Designing an antibody Fv against a bacterial DUF4160 protein

The target is a bacterial DUF4160 domain-containing protein, possibly a single domain of it: MFSSFDGVRIYIYPRDHNPAHFHAYYAEYEALINSRTLEIMVGELPGKQLKRVLKWAGLVQNELLDEFIRLQQL

The starting antibody Fv is: VH: QVHLQQSGAELMKPGASVKISCKATGYTFTDYDMEWVKQRPGHGLEWLGEIDPEDGIIHYNEKFKGKATFTTDTSSNTAYMQLSSLTSEDSAVYYCSRDDDDLGMDYWGQGTSVTVSS VL: DIVMTQATPSIPVTPGESVSISCRSNKSFPEYNNGPFLYWFLQRPGQSPRLLIFRASNRFSGVPDRFSGSGSGTAFTLRISRVEAADVGIYFCLQDPPNLITFGAGTKLELK

Computed backbone of the complex, before any changes:
């Protein structure tokens, strides 16, 4: 797990597909979010949780990208 | 029609506590965060924090942590803010505002004036 | 800490003129698909703040098209064309970063 807050869980997986992305889980929801554009690639989150994730991701965008790249090299 | 009705003006003594209410009508109360904002002449607008009525999650502005306390009553669609240990620095107009996930703070209450006498 | 600066505290205008109000952040905003979390408000004398522009460039419902927002990164502008008497008041920007909503100090628009 990369981070968690407000019931949201953020994961970045090894041997995952490009482009660089992270997974956000909230209750039964899952969204895959592009780490460079901060757009939803697949899935959905409720609007409040999506806003919280996007604001957070904007602050740690470089860390998200770095961790994705690191994990693909394992 | 979205409306936020705040409780009336308060004249308080230093060291006391005050509780301000914000009653929501015209929308589903639990779908939106409630924001609290302080306005003093010469200090502009300051965000105190927010509460999500759906799950009770609160984010305080660190500056006001311990000063302000947020609660909600979903049965009456009402948000509350309590200010503790009042000083003259707490004399201000306080607003509630709902937060839409796209529009931001789209509707505001009318404001509640709090005056702390010395 | 994120700081929103409105460098001009007051702008005198004559009705019919156009005016621009600036807001700057000390940290750059990411390029989100629907715009950054940057907002403009008007507070008329004796009234609550009212939303004008959301996500930097989108007009809120009922806001006349003579109000427009622009900018990205660290610099944002609210433009008001054909200023009317009802436009007097304090204009402020707001940024919504995680766990800290931050307001500019405001720019007062007043008639000459």
């Amino acid at each position: 797990m990369f981070s968690s807050f407000d019931g949201v869980r953020i994961y970045i997986y090894p041997r995952d597909h490009n482009p660089a992305h992270f997974h956000a889980y909230y209750a039964e929801y899952e969204a895959l979010i592009n780490s460079r554009t901060l757009e939803i690639m697949v899935g959905e989150l409720p609007g409040k949780q999506l806003k919280r994730v996007l604001k957070w991701a904007g602050l740690v965008q470089n860390e998200l990208l770095d961790e994705f790249i690191r994990l693909q090299q394992l | 029609q979205v409306h936020l009705q705040q409780s009336g003006a308060e004249l308080m003594k230093p060291g006391a506590s005050v509780k301000i209410s914000c009653k929501a009508t015209g929308y589903t109360f639990t779908d939106y965060d409630m924001e609290w904002v302080k306005q003093r002449p010469g200090h502009g607008l300051e965000w105190l924090g927010e509460i999500d009525p759906e799950d009770g999650i609160i984010h305080y502005n660190e500056k006001f942590k311990g000063k302000a306390t947020f609660t909600t009553d979903t049965s009456s669609n009402t948000a509350y803010m309590q200010l503790s240990s009042l000083t003259s620095e707490d004399s201000a107009v306080y607003y509630c505002s709902r937060d839409d996930d796209d529009l931001g703070m789209d509707y505001w209450g009318q404001g509640t004036s709090v005056t702390v006498s010395s | 800490d994120i700081v929103m600066t409105q460098a001009t505290p007051s702008i005198p205008v004559t009705p019919g003129e156009s005016v621009s109000i600036s807001c700057r952040s000390n940290k750059s905003f990411p390029e989100y698909n629907n715009g950054p979390f940057l907002y403009w408000f008007l507070q008329r004398p004796g009234q609550s703040p009212r939303l004008l522009i959301f996500r930097a460039s989108n007009r809120f419902s009922g806001v006349p098209d003579r109000f427009s927002g622009s900018g990205s990164g660290t610099a944002f502008t609210l433009r008001i064309s054909r200023v009317e008497a009802a436009d007097v008041g304090i204009y402020f920007c707001l940024q919504d970063p995680p766990n800290l909503i931050t307001f500019g100090a405001g720019t007062k628009l007043e008639l000459k």

The site is mostly helical and rich in positive charge, with target residues Lys48, Lys51, Arg52 and Lys55 close together. Around them, Gly47, Leu54, Trp56, Gly58 and Leu59 offer surface for packing, while Asp6, Leu38 and Glu39 lie in loops and Tyr26 in a strand.

Antibody residues are marked VH or VL, and unmarked residues belong to the target. Numbering runs sequentially along each chain. All structures and binding outcomes here are computed, and none comes from an experiment. Each candidate is compared with the baseline, the best design so far, which at first is the starting Fv.

What does VH D33W do to a CDR-H1 aspartate that forms a salt bridge with target Arg52? The swap is predicted to weaken binding. Tryptophan rests against Arg52 but cannot pair with its charge, and VL Asn33 loses its contact with Glu39. Packing appears to be a poor substitute for the salt bridge.

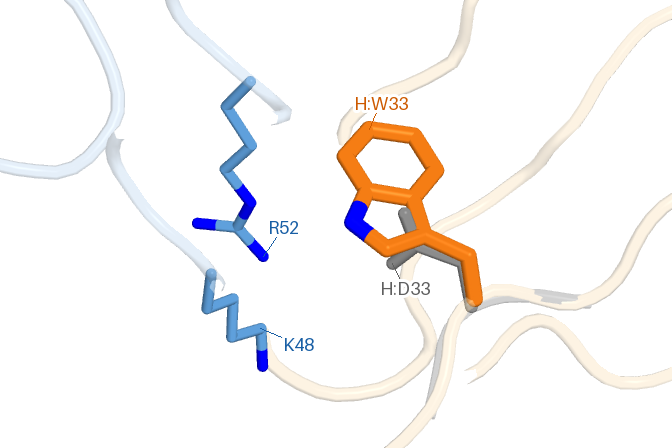
VH D33W is shown near Lys48 and Arg52, with the old side chain gray, the new one orange and target residues blue. In every panel, a dashed line is a polar contact in that particular model; the text counts only contacts that most of the models share.

How does VL Y39N/D96S fare, given that VL Tyr39 in CDR-L1 only grazes Lys51, while VL Asp96 in CDR-L3 forms salt bridges with Lys51 and Lys55? The calculation strongly disfavors it and finds no reliable bound arrangement. Serine cannot balance the lysines' charge, which may matter, but either swap could be responsible.

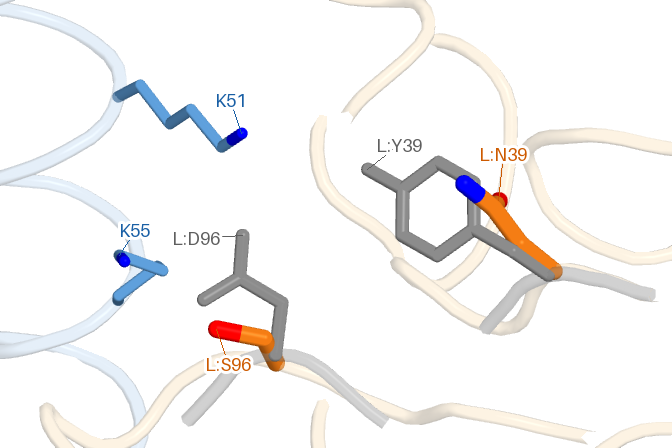
VL Y39N/D96S is overlaid on the baseline pose beside target Lys51 and Lys55.

VH Ile57 in CDR-H2 lies against Asp6, and VL Tyr32 in CDR-L1 covers Leu38 and Leu54 while hydrogen bonding to the Leu54 backbone. What follows from VH I57F/VL Y32H? The predicted effect is strongly negative, and the new contacts are uncertain. Histidine may be too short and polar for the leucine patch, or phenylalanine may crowd Asp6.

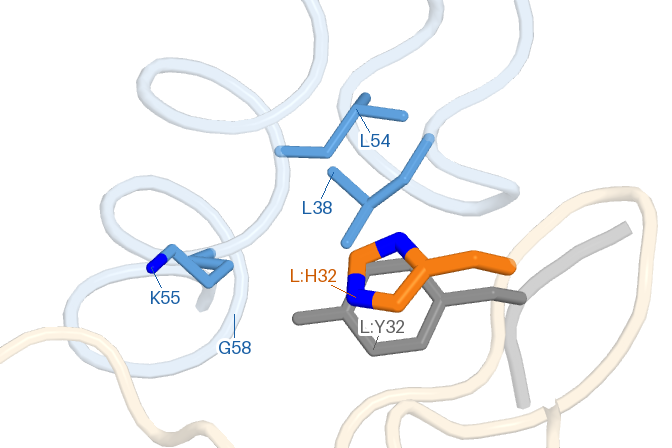
VL Y32H is placed on the baseline pose among target Leu38, Leu54, Lys55 and Gly58.

What if VH D99W puts tryptophan in place of the CDR-H3 aspartate paired with Lys51? Binding is predicted to weaken greatly, and the Fv cannot be placed with confidence. This single swap suggests that the position needs a negative charge, a small side chain, or both.

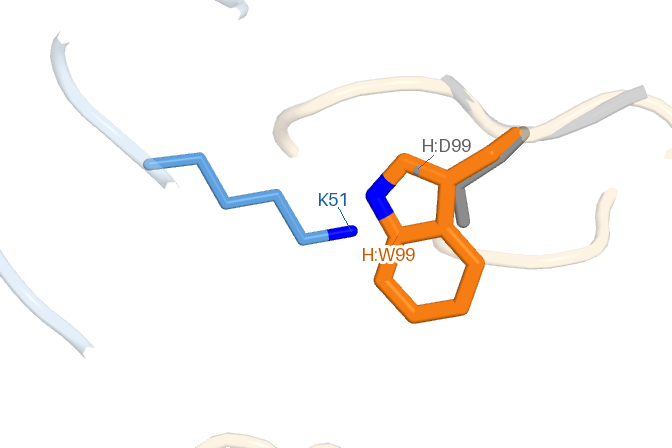
VH D99W appears on the baseline pose next to target Lys51.

VH Glu54 in CDR-H2 makes a salt bridge to Lys48, and VL Pro30 in CDR-L1 sits against Leu38 and Gly58. How does VH E54Y/VL P30H compare? This candidate is heavily disfavored by the calculation, with no trustworthy pose. It gives up both a charge partner and a ring that restrains a loop, and either loss could be costly.

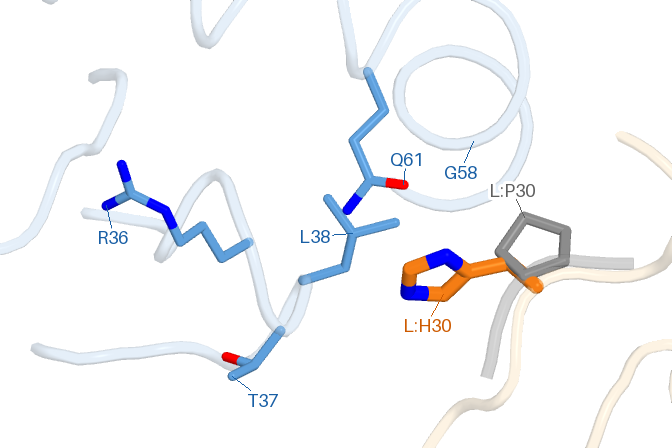
VL P30H is overlaid on the baseline pose near target Thr37, Leu38 and Gly58.

What comes of VH Y32Q/VL P97E, where VH Tyr32 in CDR-H1 just brushes Lys48 and VL Pro97 in CDR-L3 just brushes Lys55? The pair is predicted to weaken binding sharply. No dependable complex emerges, and the faint original contacts do not explain the result. One possibility is that the old residues help shape their loops.

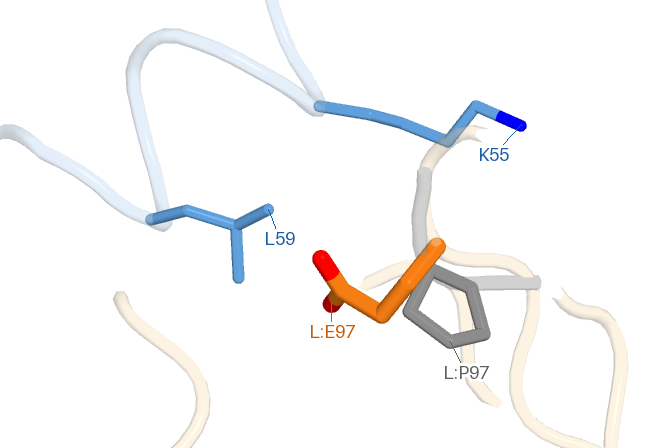
VL P97E is shown with target Lys55 and Leu59.

In CDR-H3, VH Asp99 pairs with Lys51, while its neighbor VH Asp100 hardly reaches that lysine. What is the effect of VH D99Y/D100Q? The prediction is strongly negative and leaves the binding mode unresolved. An aromatic ring again replaces the acid facing Lys51, a plausible cause, although the second swap may contribute.

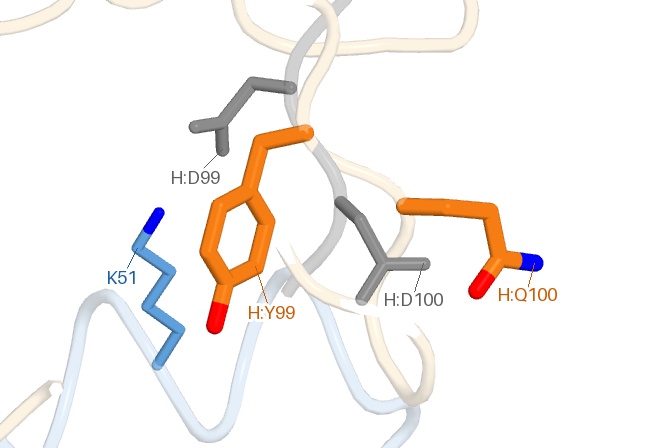
VH D99Y/D100Q is shown beside target Lys51.

How does the Fv respond to VH D33H/D99S, which replaces the aspartates bridging to Arg52 and Lys51, respectively? Predicted binding is much weaker, with no convincing placement on the target. Serine is small, so excess bulk at VH position 99 cannot explain this case. Lost charge fits every swap tried there, though here the change at VH position 33 clouds the reading.

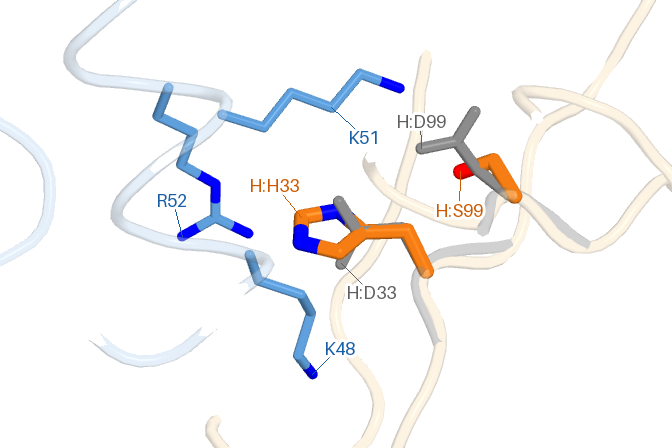
VH D33H/D99S is laid onto the baseline pose with target Lys48, Lys51 and Arg52.

What about VH D31R/VL P97D, at a CDR-H1 aspartate that skims Lys48 and the CDR-L3 proline that skims Lys55? The calculation disfavors it. VH Arg31 remains at the fringe of Lys48, and VL Asp97 only grazes Leu59. VH Asp33 gains a salt bridge to Lys48, but those from VH Asp52 to Arg52 and VH Glu54 to Lys48 disappear. The added positive charge may disturb this network, or the new acid may be ill suited beside a leucine.

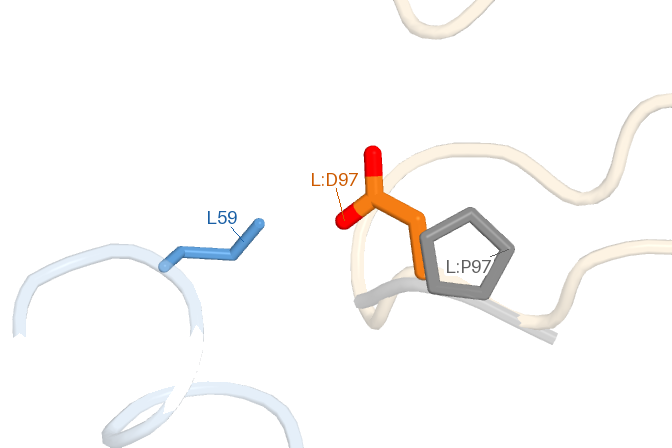
VL P97D is shown near target Leu59.

What does VL Y39H do by itself, when the tyrosine has only a glancing contact with Lys51? It is predicted to weaken binding greatly, and no pose is well supported. So slight a contact does not account for this. The tyrosine may instead brace the surrounding loops in a way that the smaller, more polar histidine cannot.

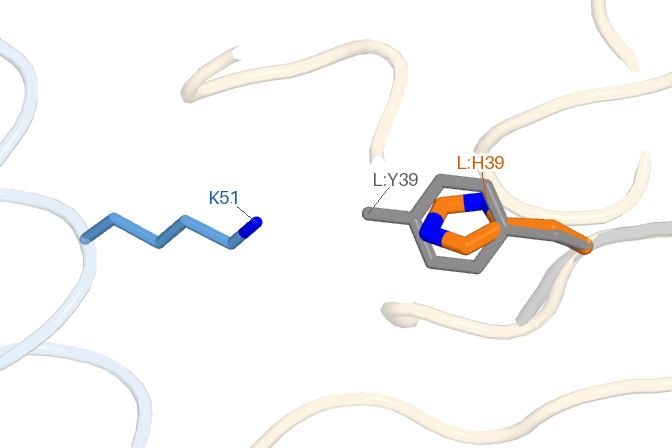
VL Y39H is set on the baseline pose beside target Lys51.

VL Pro98 in CDR-L3 nestles against Lys55, Trp56 and Leu59. Where does VL P98L lead? The predicted effect is negative. Leucine keeps the contacts with Lys55 and Trp56 but loses Leu59. Elsewhere, VH Asp33 gains a salt bridge to Lys48, while the backbone hydrogen bond from VH Thr30 to Lys48 is lost. Proline's compact ring probably fits this surface better.

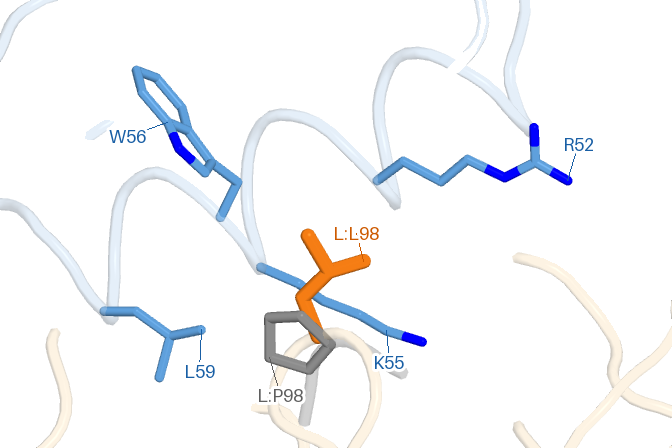
VL P98L is shown among target Arg52, Lys55, Trp56 and Leu59.

VH Asp55 in CDR-H2 scarcely reaches Tyr26 and Arg52, and VH Asp101 in CDR-H3 rests on Gly47. What follows from VH D55E/D101P? The pair is predicted to strengthen binding, and both swaps enter the baseline. VH Glu55 hydrogen bonds to Tyr26, and VH Pro101 lies against Lys48 as well as Gly47. Glutamate's extra reach may help, as may a rigid ring in place of an acid that had no salt bridge to the target. Neither swap is tested alone, so the credit cannot be assigned.

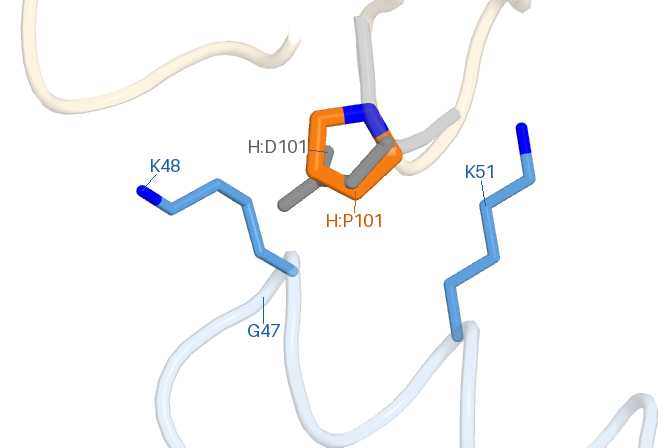
VH D101P is shown with target Gly47, Lys48 and Lys51.

On this new baseline, how does VL Y39T fare at the tyrosine bordering Lys51? It is strongly disfavored by the calculation, which settles on no reliable complex. Asparagine, histidine and threonine are all smaller than tyrosine, and all appear in much poorer candidates. That pattern is consistent with a structural role for the large ring.

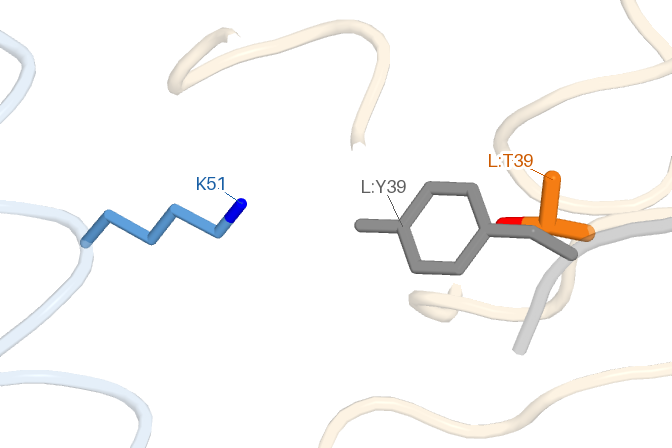
VL Y39T is shown next to target Lys51.

VL Tyr32 contacts Leu38 and Leu54 and hydrogen bonds to the Leu54 backbone. What happens when VL Y32F removes its hydroxyl? Binding is predicted to weaken. Phenylalanine retains both leucine contacts but loses the hydrogen bond. Because the two side chains are otherwise alike, that bond is the likely source of tyrosine's advantage.

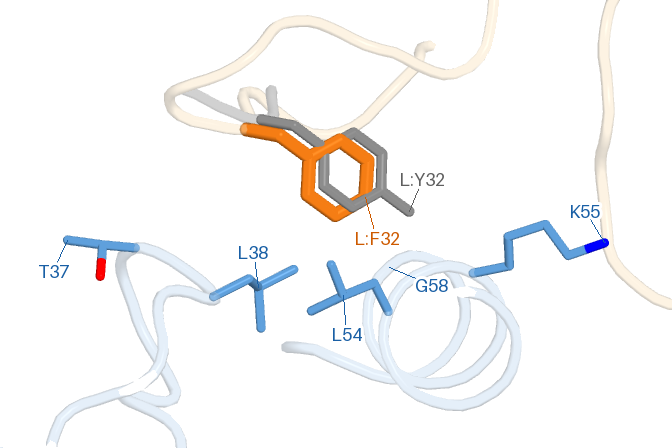
VL Y32F is shown among target Leu38, Leu54, Lys55 and Gly58.

What if VH D33E lengthens the acid paired with Arg52 by one carbon? The predicted effect is strongly negative. The salt bridge survives, but the Fv shifts on the target. VH Glu50 now pairs with Lys55, VL Pro30 trades Gly58 for Glu39, and VL Pro97 meets Lys51. Meanwhile, the hydrogen bonds from VH Thr30 to Lys48 and VH Glu55 to Tyr26 break. Every replacement tried here is larger than aspartate, suggesting that fit matters even when charge is kept.

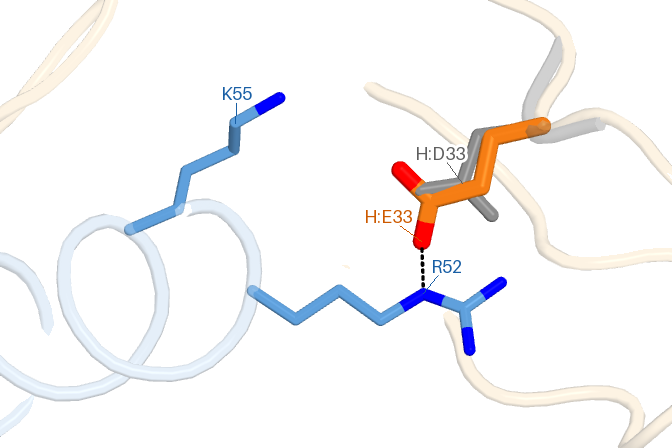
VH D33E is shown near target Arg52 and Lys55, with the old binder laid onto the new pose.

VL Asp96 pairs with Lys51 and Lys55 and also lies against the latter. How does VL D96Y compare? It is predicted to weaken binding substantially, leaving the contacts uncertain. Small serine and bulky tyrosine both feature in strongly disfavored candidates, so the missing negative charge is the simplest shared explanation.

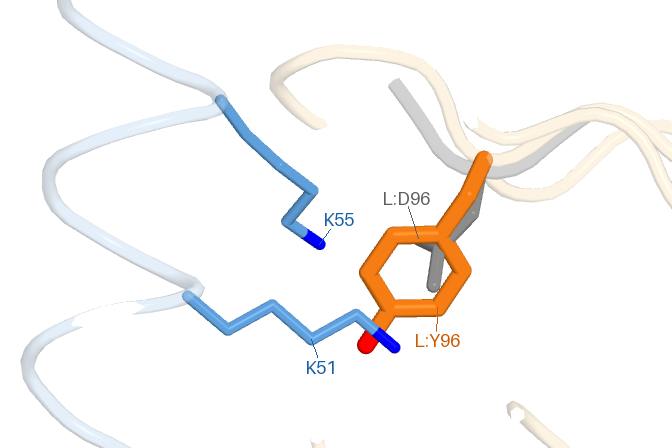
VL D96Y is overlaid on the baseline pose with target Lys51 and Lys55.

What does VL P97M do at the CDR-L3 proline that only brushes Lys55? It is predicted to strengthen binding greatly and joins the baseline. Methionine settles against Lys55 and Leu59, while VL Asp96 loses its packing against Lys55 but keeps its salt bridges. A flexible, nonpolar side chain probably suits the leucine and the hydrocarbon stem of the lysine. Glutamate and aspartate would match that surface less well, though each was tried only alongside another swap.

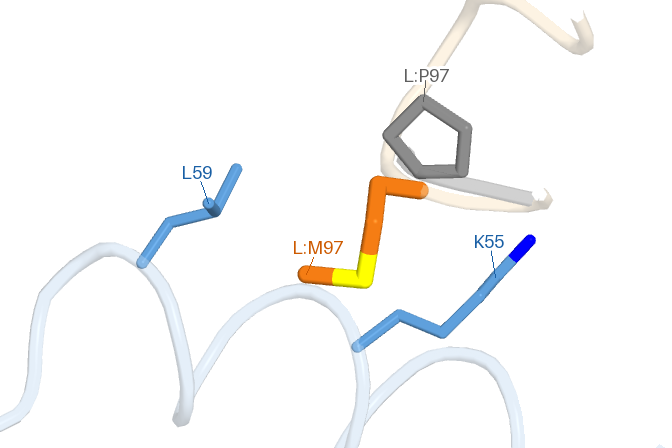
VL P97M is shown with target Lys55 and Leu59.

The best design overall carries VH D55E/D101P and VL P97M: VH: QVHLQQSGAELMKPGASVKISCKATGYTFTDYDMEWVKQRPGHGLEWLGEIDPEEGIIHYNEKFKGKATFTTDTSSNTAYMQLSSLTSEDSAVYYCSRDDPDLGMDYWGQGTSVTVSS VL: DIVMTQATPSIPVTPGESVSISCRSNKSFPEYNNGPFLYWFLQRPGQSPRLLIFRASNRFSGVPDRFSGSGSGTAFTLRISRVEAADVGIYFCLQDMPNLITFGAGTKLELK

It is predicted to bind much more strongly than the starting Fv, and its interface is modelled with confidence.

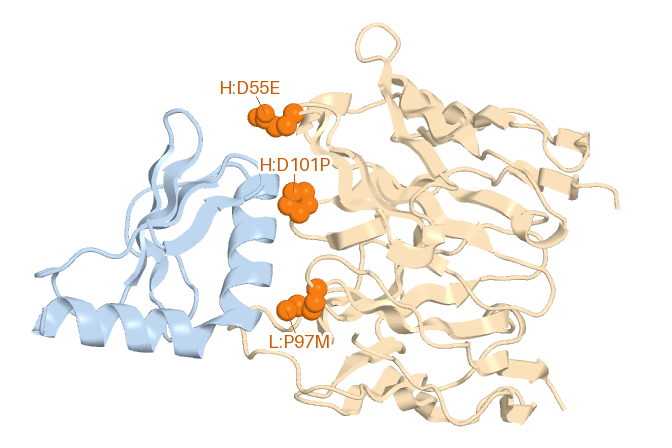
The final complex shows the target in pale blue and the binder in pale orange, with the side chains from VH D55E/D101P and VL P97M as orange spheres.

Against this target, the predictions favor well-placed acids facing the basic helical surface. VH Asp33 pairs with Arg52, VH Asp52 with Lys48 and Arg52, VH Glu54 with Lys48, VH Asp99 with Lys51, and VL Asp96 with Lys51 and Lys55.

Around those charges, they favor close nonpolar packing and specific hydrogen bonds. That means methionine at VL 97 and proline at VL 98 against Lys55 and Leu59, and tyrosine at VL 32, with its ring on Leu38 and Leu54 and its hydroxyl intact. Glutamate at VH 55 reaching Tyr26 and proline at VH 101 against Gly47 and Lys48 are favored as a pair.

The predictions argue against removing the acids at VH 33, VH 99 or VL 96, lengthening VH Asp33, or shrinking VL Tyr39 despite its minimal contact. The gains come at positions with little contact or no charge partner, where a new side chain reaches more of the target while the existing salt bridges stay in place.